# Mutating a nanobody against a Cannabaceae LRR domain containing protein

The target is an LRR domain containing protein from Cannabaceae.

Target sequence, possibly a single domain: MLHIGGQIPTFTRLTDEPLKHIKYLPNSTYIHLYQAYDGEQQHFEEDGFQTLKELLLGKLDGLKVVKIDRGALQLLEEFEVEDCLLMQEIPSNIEQLPSLKSLQIKDMPREFMAGLQPNTGSNYSKIKHITSVAIQ

Starting nanobody, numbered sequentially along the chain: EVQLVESGGGLVQAGGSLRLSCAASGFDFSYNRMTWYRQAPGKEREWVAAITSSGRTKYADSVKGRFTISRDNSKNTVYLQMNSLKPEDTAVYYCNVRLPNDSYELEDYWGQGTQVTVSS

Computed backbone of the complex, before any changes:
């Protein structure tokens, strides 16, 4: 169990050492990761990350898939993904996140963006219910 | 501080080849993705190809199969081998790196560019 601070919301910024140490962050309220991971998958395990409200994934050059198990991220309010070169689609279970209010998508690959198009995107139905979606 | 210097552009006939180079300094080259962009007259700058620190590559559909991006970390240099050139490839080619600042906000750095002209 990783704990930083007390009554104040905490966040952890990882260097390039990685998401493989994310198990040390299960009580975090905010996780911002920039250029810190070389692995292909980030896995939010079943019933995990119950305090997390904000997740930002930026410039993770190896990342292809974010896997969200049942019951994970129950309090997540904001998800941002920026400039992940190899990530081709939004997490398949994102529509099941009960608290998600804001989705920010910045500089993602064209394939990723194509999946979110209202007319042709295979993943559009997964985000159409989210209150605030910004795509840049 | 950050410097990117492109070279290797020129005039070539359709079907020809060129190899672009970008010499980099002022940042940790071996840990950073390097990217090529291009800009034709009157058009917006467009993404062409990228190579990660571990050597994984990605290409725009318009150049896939014809262009090859590579890097030499010992020389802090990224290359773009351009084969089967078409008049549509005529543009100024830019080397790019995107670096986090102290607040982990991403900033783009560009070279001066090198002109590639493909004649029919």
């Amino acid at each position: 169990m990783l704990h930083i601070g007390g009554q104040i919301p905490t966040f952890t910024r990882l260097t390039d050492e990685p998401l493989k140490h994310i198990k040390y962050l299960p009580n975090s309220t905010y996780i911002h990761l920039y250029q810190a991971y070389d692995g292909e998958q980030q896995h939010f395990e079943e019933d995990g990350f119950q305090t997390l409200k904000e997740l930002l994934l930026g410039k993770l050059d190896g990342l292809k898939v974010v896997k969200i198990d049942r019951g994970a991220l129950q309090l997540l309010e904001e998800f941002e993904v920026e400039d992940c070169l190899l990530m081709q689609e939004i997490p398949s279970n994102i529509e099941q996140l009960p608290s998600l209010k804001s989705l920010q998508i910045k500089d993602m690959p064209r394939e990723f963006m194509a999946g979110l198009q209202p007319n042709t995107g295979s993943n559009y139905s997964k985000i159409k219910h989210i209150t605030s979606v910004a795509i840049q | 501080e950050v410097q990117l210097v492109e070279s290797g552009g020129g005039l070539v006939q359709a079907g020809g080849s060129l190899r672009l180079s970008c010499a980099a300094s002022g940042f940790d080259f071996s840990y950073n993705r390097m990217t090529w962009y291009r800009q034709a007259p009157g058009k917006e700058r467009e993404w062409v190809a990228a190579i990660t620190s571990s050597g994984r590559t990605k290409y725009a559909d318009s150049v896939k199969g014809r262009f090859t991006i590579s890097r030499d970390n010992s020389k802090n240099t990224v290359y773009l081998q351009m084969n089967s050139l078409k008049p549509e490839d005529t543009a100024v080619y830019y080397c790019n790196v995107r670096l986090p600042n102290d607040s982990y906000e991403l900033e783009d750095y560009w070279g001066q560019g090198t002109q590639v002209t493909v004649s029919s």

Every structure and every effect on binding described here comes from computation, not from measurement.

## Ser53→Glu/Arg56→Ile/Tyr104→Lys

For Ser53→Glu/Arg56→Ile/Tyr104→Lys, predicted binding is improved relative to the starting nanobody. In CDR2, Ile56 keeps the arginine's contact with target Leu86, a natural hydrophobic pairing, but gives up a salt bridge to target Glu40 and a hydrogen bond to the target's Gly62 backbone. Glu53 brings negative charge near target Asp38 and Asp61. In CDR3, Lys104 only grazes target His32 and Tyr34, whereas the tyrosine rested against the latter. These contacts do not explain the gain, but the mutant becomes the current lead.

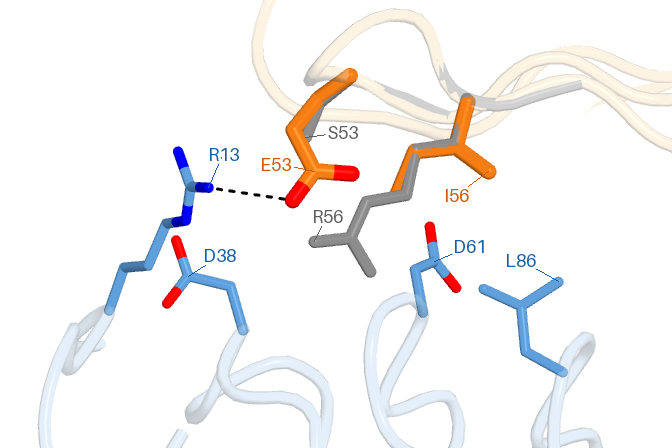
Arg56→Ile and Ser53→Glu near target Asp38, Asp61 and Leu86, with the old binder laid onto the new pose, old side chains gray, new ones orange and target residues blue. Only one of the repeated predictions is pictured each time, with dashes for its possible hydrogen bonds; the text follows the consensus of the predictions, so the two can differ.

## Thr52→Lys/Lys58→Asn/Lys104→Phe

What Thr52→Lys/Lys58→Asn/Lys104→Phe produces is far weaker predicted binding, with no reliable placement on the target. In the current lead, Thr52 rests against target Asp61, while Lys58, also in CDR2, lies along target Leu85, hydrogen-bonds to its backbone and pairs with target Glu111. Asparagine lacks lysine's reach and charge, a plausible cause, though the other mutations may contribute.

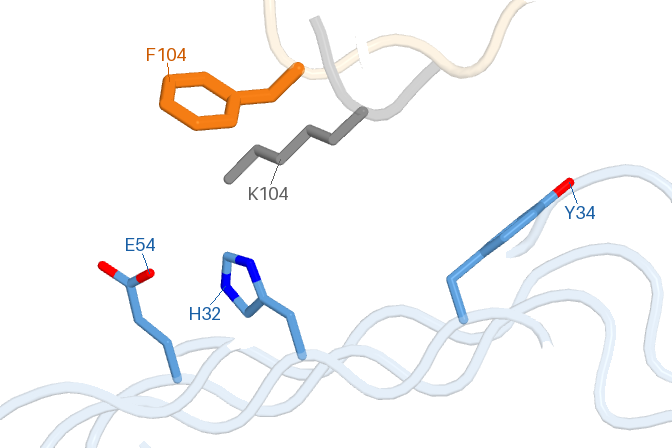
Lys104→Phe beside target His32, Tyr34 and Glu54.

## Ile56→Lys/Lys58→Tyr/Arg98→Tyr

If Ile56→Lys/Lys58→Tyr/Arg98→Tyr goes ahead, the current lead is expected to remain much the better binder. Arg98 in CDR3 normally forms salt bridges with target Asp83 and Asp107. Neutral tyrosines can replace neither these nor the Lys58 salt bridge, and Lys56 puts a charge where isoleucine met target Leu86. The mutant has no trustworthy pose, so these costs are inferred.

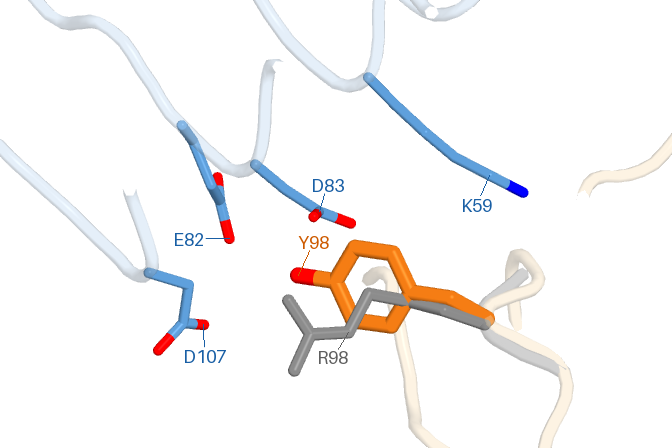
Arg98→Tyr, overlaid on the earlier pose, near target Asp83 and Asp107.

## Leu106→Met

The prediction for Leu106→Met is binding greatly weakened relative to the current lead. Leu106, in CDR3, sits against target Lys59 and Glu82. Methionine is also hydrophobic, though longer and more flexible, yet this mutant finds no dependable binding position. The old contacts do not explain so large a loss.

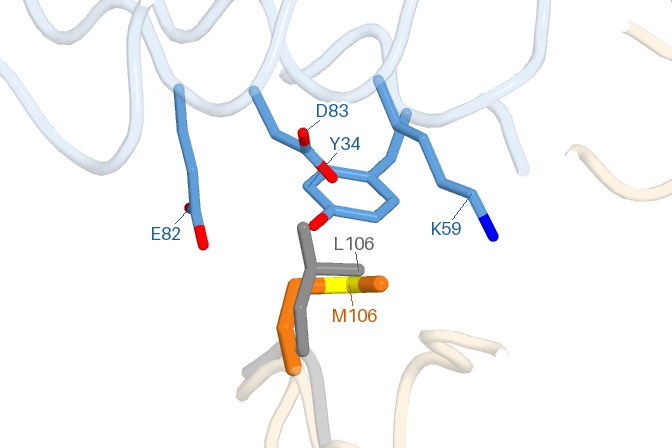
Leu106→Met among target Tyr34, Lys59, Glu82 and Asp83.

## Tyr31→Glu/Asn32→Asp/Thr52→His

Tyr31→Glu/Asn32→Asp/Thr52→His yields much weaker modelled binding and an uncertain pose. In the current lead's CDR1, Tyr31 touches target Arg13 and hydrogen-bonds through its backbone to target Gln35, while Asn32 bonds to target Gln35 and Lys59. Aspartate removes the amide's hydrogen-bond donor, and added acids may suit this aspartate-rich surface poorly. His52 could also crowd target Asp61.

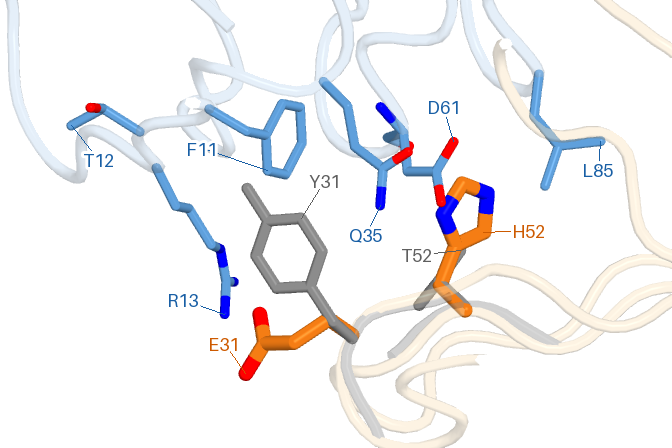
Tyr31→Glu and Thr52→His, overlaid on the earlier pose, near target Arg13, Gln35 and Asp61.

## Leu106→His

If Leu106→His is made, the current lead is predicted to be roughly matched as a binder. Histidine trades leucine's packing against target Lys59 and Glu82 for contact with target Tyr34 and a hydrogen bond to that same glutamate. Binder Pro100 also reaches target Tyr34, but binder Asn32 loses its bond to target Lys59. Gains and losses appear to cancel, and leucine stays.

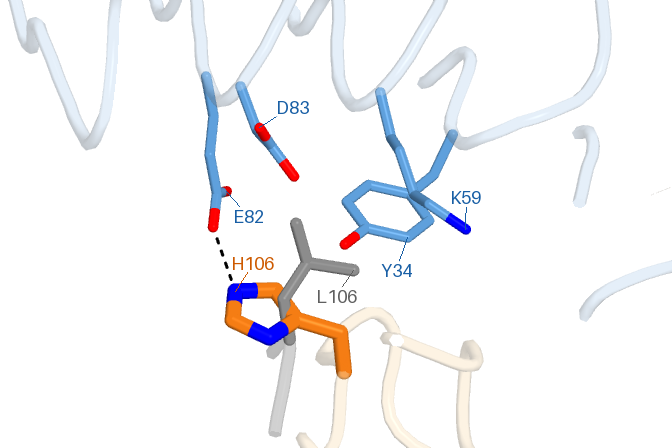
Leu106→His among target Tyr34, Lys59, Glu82 and Asp83.

## Asn32→Thr

For Asn32→Thr, computed binding is sharply weakened relative to the current lead, and no convincing complex emerges. Threonine is polar too, but it is shorter and branches close to the backbone. It probably cannot reproduce the hydrogen bonds that asparagine makes with target Gln35 and Lys59.

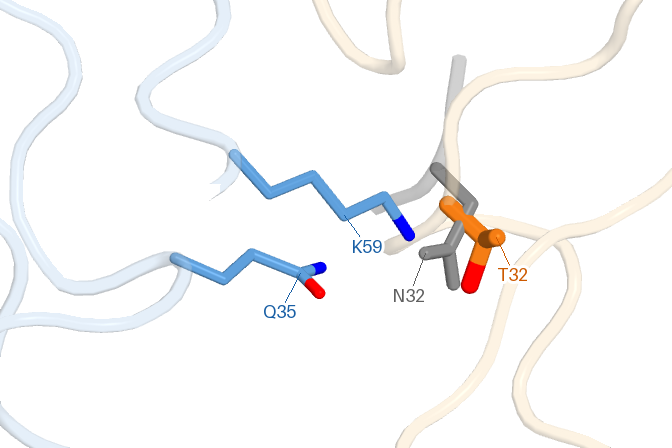
Asn32→Thr beside target Gln35 and Lys59.

## Tyr31→Trp/Arg33→Thr/Leu99→Tyr

What Tyr31→Trp/Arg33→Thr/Leu99→Tyr gives is far weaker predicted binding, without a settled pose. Arg33 in CDR1 ordinarily bridges target Asp61 and Asp83, hydrogen-bonds to the latter's backbone and leans on target Leu85. Threonine has neither the charge nor the length for this. Extra bulk at binder position 31, or at 99 where leucine just brushes target Lys59, may add to the loss.

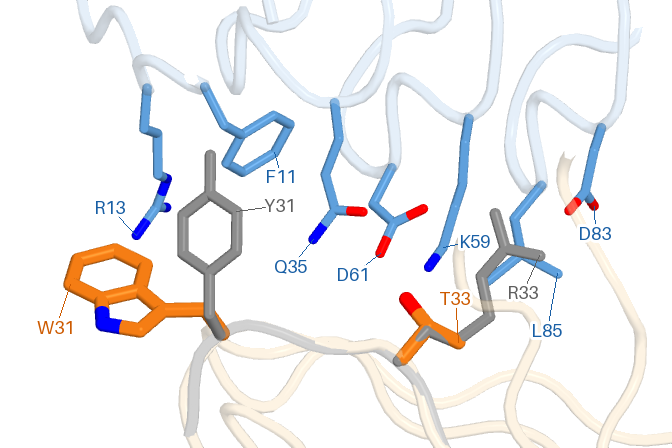
Arg33→Thr and Tyr31→Trp, overlaid on the earlier pose, near target Gln35, Asp61 and Asp83.

## Thr52→Val/Lys58→Gln/Arg98→Met

If Thr52→Val/Lys58→Gln/Arg98→Met goes ahead, the current lead is expected to stay far ahead as a binder. Shapes are roughly preserved, but Val52 lacks a hydroxyl, and Gln58 and Met98 lack the charges that paired with target Glu111, Asp83 and Asp107. The mutant cannot be placed reliably, which suggests that similar shape is not enough against these acids.

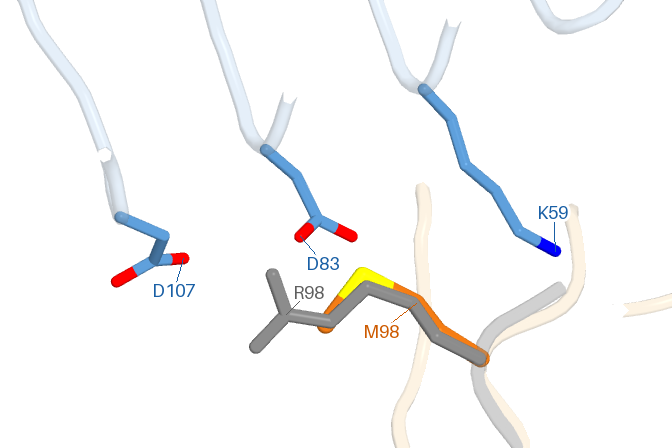
Arg98→Met, overlaid on the earlier pose, near target Lys59, Asp83 and Asp107.

## Ser54→Lys

The prediction for Ser54→Lys is improved binding relative to the current lead. This CDR2 serine has no consistent partner, whereas the longer, positive lysine forms a salt bridge with target Asp38. It may also offset the repulsion between that aspartate and binder Glu53. The mutant becomes the current lead.

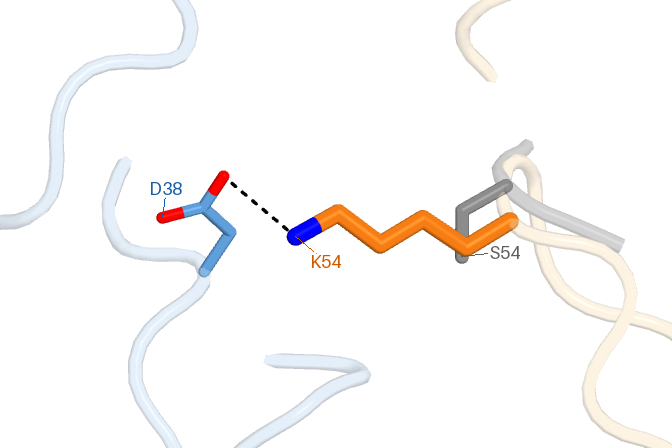
Ser54→Lys beside target Asp38.

## Asn32→His/Arg33→Trp/Thr52→His

Asn32→His/Arg33→Trp/Thr52→His produces much weaker computed binding and no credible pose. Rings replace the amide that bonds to target Gln35 and Lys59, the arginine that pairs with target Asp61 and Asp83, and the small threonine nearby. Lost charge, altered hydrogen bonding and crowding are all plausible causes, and they cannot be separated here.

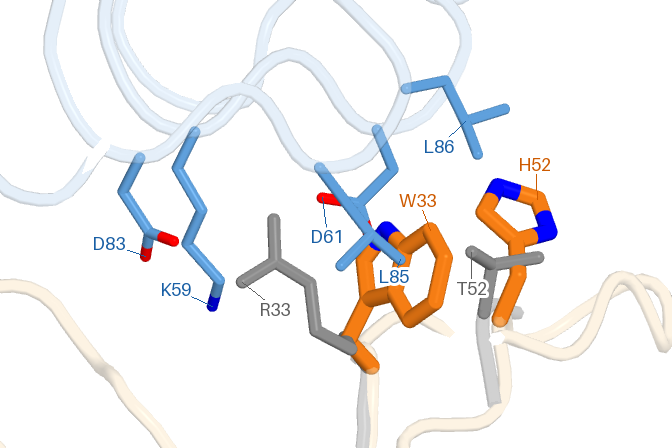
Arg33→Trp and Thr52→His, overlaid on the earlier pose, near target Asp61, Asp83 and Leu85.

## Leu106→Met with Lys54 present

If Leu106→Met is made with Lys54 in place, the current lead is predicted to be the better binder by a wide margin. This time a pose is available, in which methionine leaves target Lys59 and Glu82 for target Tyr34. Binder Arg98 gains a salt bridge to target Glu82 and packing against target Asp107, but binder Lys54 comes near the like-charged target Arg13. The lost packing and new repulsion may outweigh those gains.

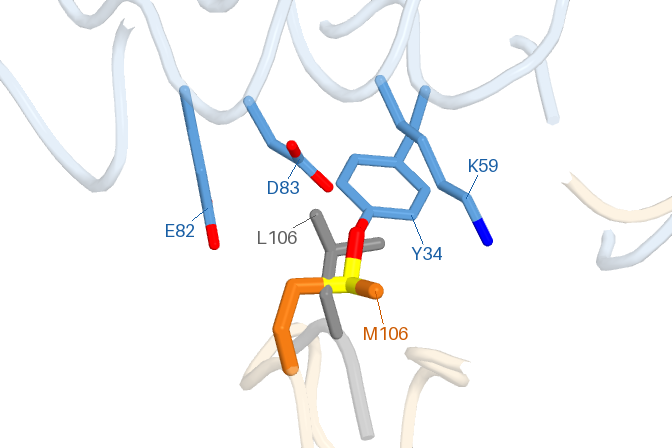
Leu106→Met with target Tyr34, Lys59, Glu82 and Asp83.

## Lys58→Tyr

For Lys58→Tyr alone, modelled binding is greatly weakened relative to the current lead, and the pose is unresolved. A rigid, neutral ring cannot form the salt bridge to target Glu111 and may miss the backbone of target Leu85. This supports the idea that losing Lys58 also hurts the earlier combined mutants that replace it.

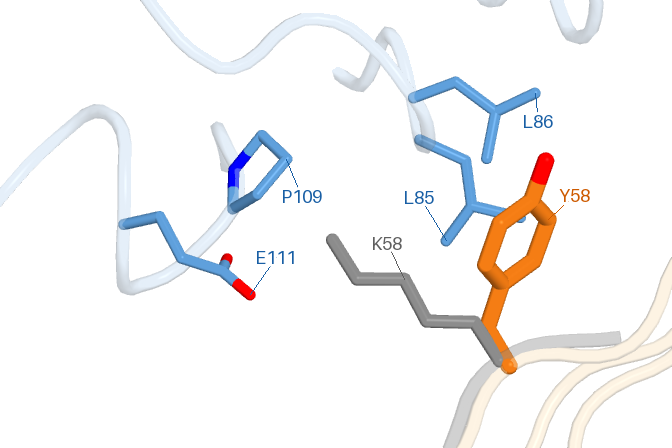
Lys58→Tyr, overlaid on the earlier pose, near target Leu85, Pro109 and Glu111.

## Ala50→Ile/Thr52→Asn/Asn101→Met

What Ala50→Ile/Thr52→Asn/Asn101→Met brings is far weaker predicted binding, with no well-defined complex. In CDR2, Ala50 and Thr52 already touch target Leu85 and Asp61 respectively, so larger side chains may not fit. Asn101 in CDR3 has no lasting target contact, although replacing it could alter the loop.

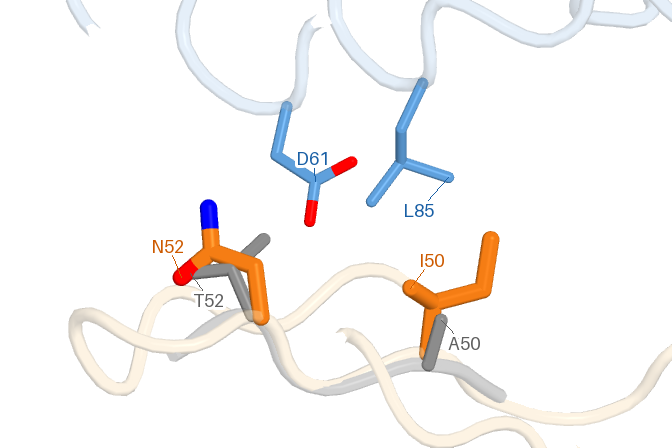
Thr52→Asn and Ala50→Ile, overlaid on the earlier pose, near target Asp61 and Leu85.

## Pro100→Leu

If Pro100→Leu goes ahead, the current lead is expected to be outperformed. This CDR3 proline contacts target Met1, and leucine keeps that contact while extending to target Tyr34. Covering more nonpolar surface is a likely benefit, and removing the proline ring may also let the loop adjust. Leu100 is carried forward.

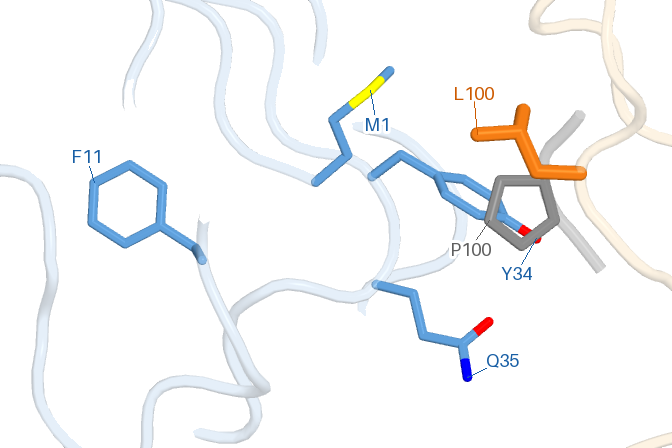
Pro100→Leu near target Met1, Phe11, Tyr34 and Gln35.

## Glu105→Thr/Leu106→Met/Glu107→Thr

For Glu105→Thr/Leu106→Met/Glu107→Thr, computed binding is improved relative to the current lead. Met106 now keeps leucine's contacts with target Lys59 and Glu82 and adds target Tyr34 and Gly58. Binder Lys104 gains a hydrogen bond to target His32 and settles against target Tyr34. Binder positions 105 and 107 make no persistent contact before or after.

Leu106→Met alone fares very poorly in both earlier predictions, so context evidently matters. Leu100, the threonines or the removal of negative charge may let the loop seat methionine differently, but no mutant separates these effects. All three mutations enter the current lead.

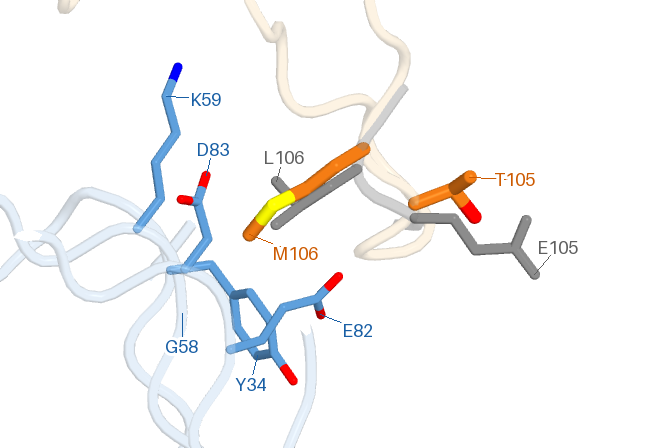
Leu106→Met and Glu105→Thr with target Tyr34, Gly58, Lys59 and Glu82.

## Tyr31→Gln/Leu100→Met/Asp102→Val

Tyr31→Gln/Leu100→Met/Asp102→Val leads to weaker predicted binding. Tyr31 lies against target Gln35 and hydrogen-bonds with it, whereas Gln31 only skims that residue and target Arg13. Met100 still meets target Tyr34, but binder Met106 no longer does, and position 102 stays marginal to target Met1. Looser contact around target Tyr34 and Gln35 probably accounts for the decline.

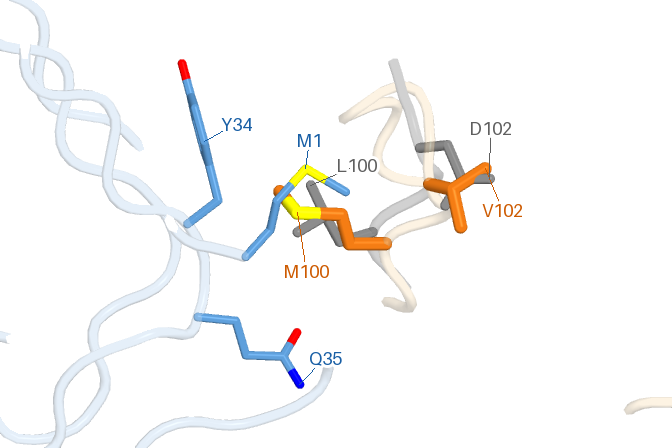
Leu100→Met and Asp102→Val near target Met1, Tyr34 and Gln35.

## Asn32→Leu/Arg33→Lys/Leu100→Ile

If Asn32→Leu/Arg33→Lys/Leu100→Ile is made, the current lead is predicted to remain far the better binder. The Leu32 side chain cannot hydrogen-bond to target Gln35 or Lys59. Lys33 keeps the charge but lacks the broad guanidinium group that spans target Asp61 and Asp83, and Ile100 changes the shape offered to target Tyr34. With no reliable pose, each remains only a possible cause.

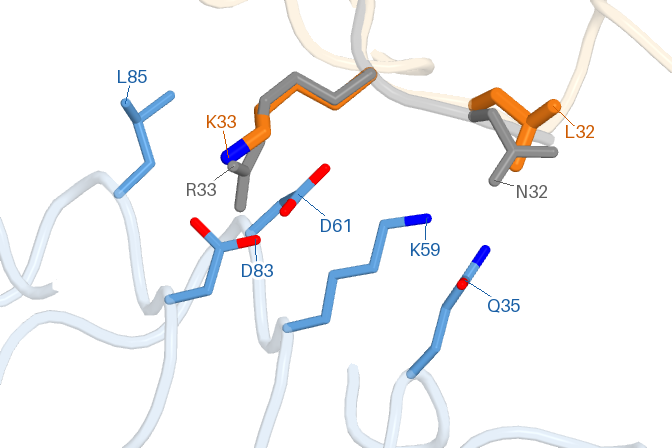
Arg33→Lys and Asn32→Leu, overlaid on the earlier pose, near target Gln35, Lys59, Asp61 and Asp83.

## The final design

The best design carries Ser53→Glu/Ser54→Lys/Arg56→Ile/Pro100→Leu/Tyr104→Lys/Glu105→Thr/Leu106→Met/Glu107→Thr. It is predicted to bind far better than the starting nanobody, and its interface is modelled with confidence.

Final sequence: EVQLVESGGGLVQAGGSLRLSCAASGFDFSYNRMTWYRQAPGKEREWVAAITEKGITKYADSVKGRFTISRDNSKNTVYLQMNSLKPEDTAVYYCNVRLLNDSKTMTDYWGQGTQVTVSS

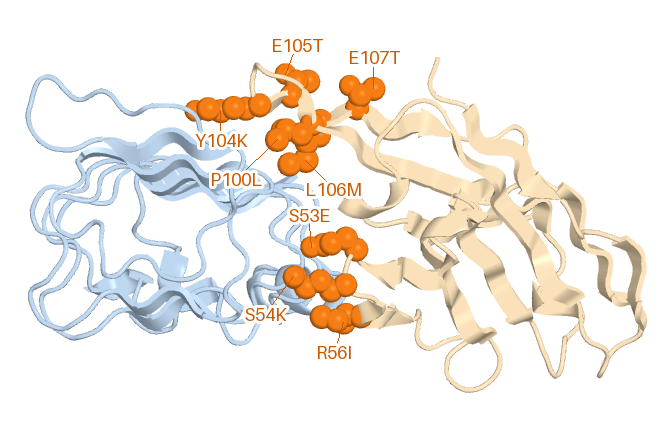
The whole final complex, with the target pale blue, the binder pale orange and side chains that differ from the start as orange spheres.

## What this target wants from a binder

The predictions favor long, positive binder side chains facing the target's acids: Arg33 against Asp61 and Asp83, Arg98 against Asp83 and Asp107, and Lys58 against Glu111. They also favor the Asn32 amide between target Gln35 and Lys59, with Tyr31 alongside. Single mutations support keeping Asn32 and Lys58, while the case for the arginines and Tyr31 rests on contacts and combined mutants. Lys54 helps when introduced, although its salt bridge is not among the final contacts, and binder Glu53 remains close to like charges.

Around this polar core, the predictions favor nonpolar packing: Ala50 on target Leu85, Ile56 on target Leu86, and Leu100 and Met106 on target Tyr34, with Lys104 bonding to target His32. Methionine at 106 is favored only alongside the other CDR3 mutations. The changes to avoid are neutralizing the basic core residues, replacing Asn32 and, less certainly, enlarging binder positions 50 and 52.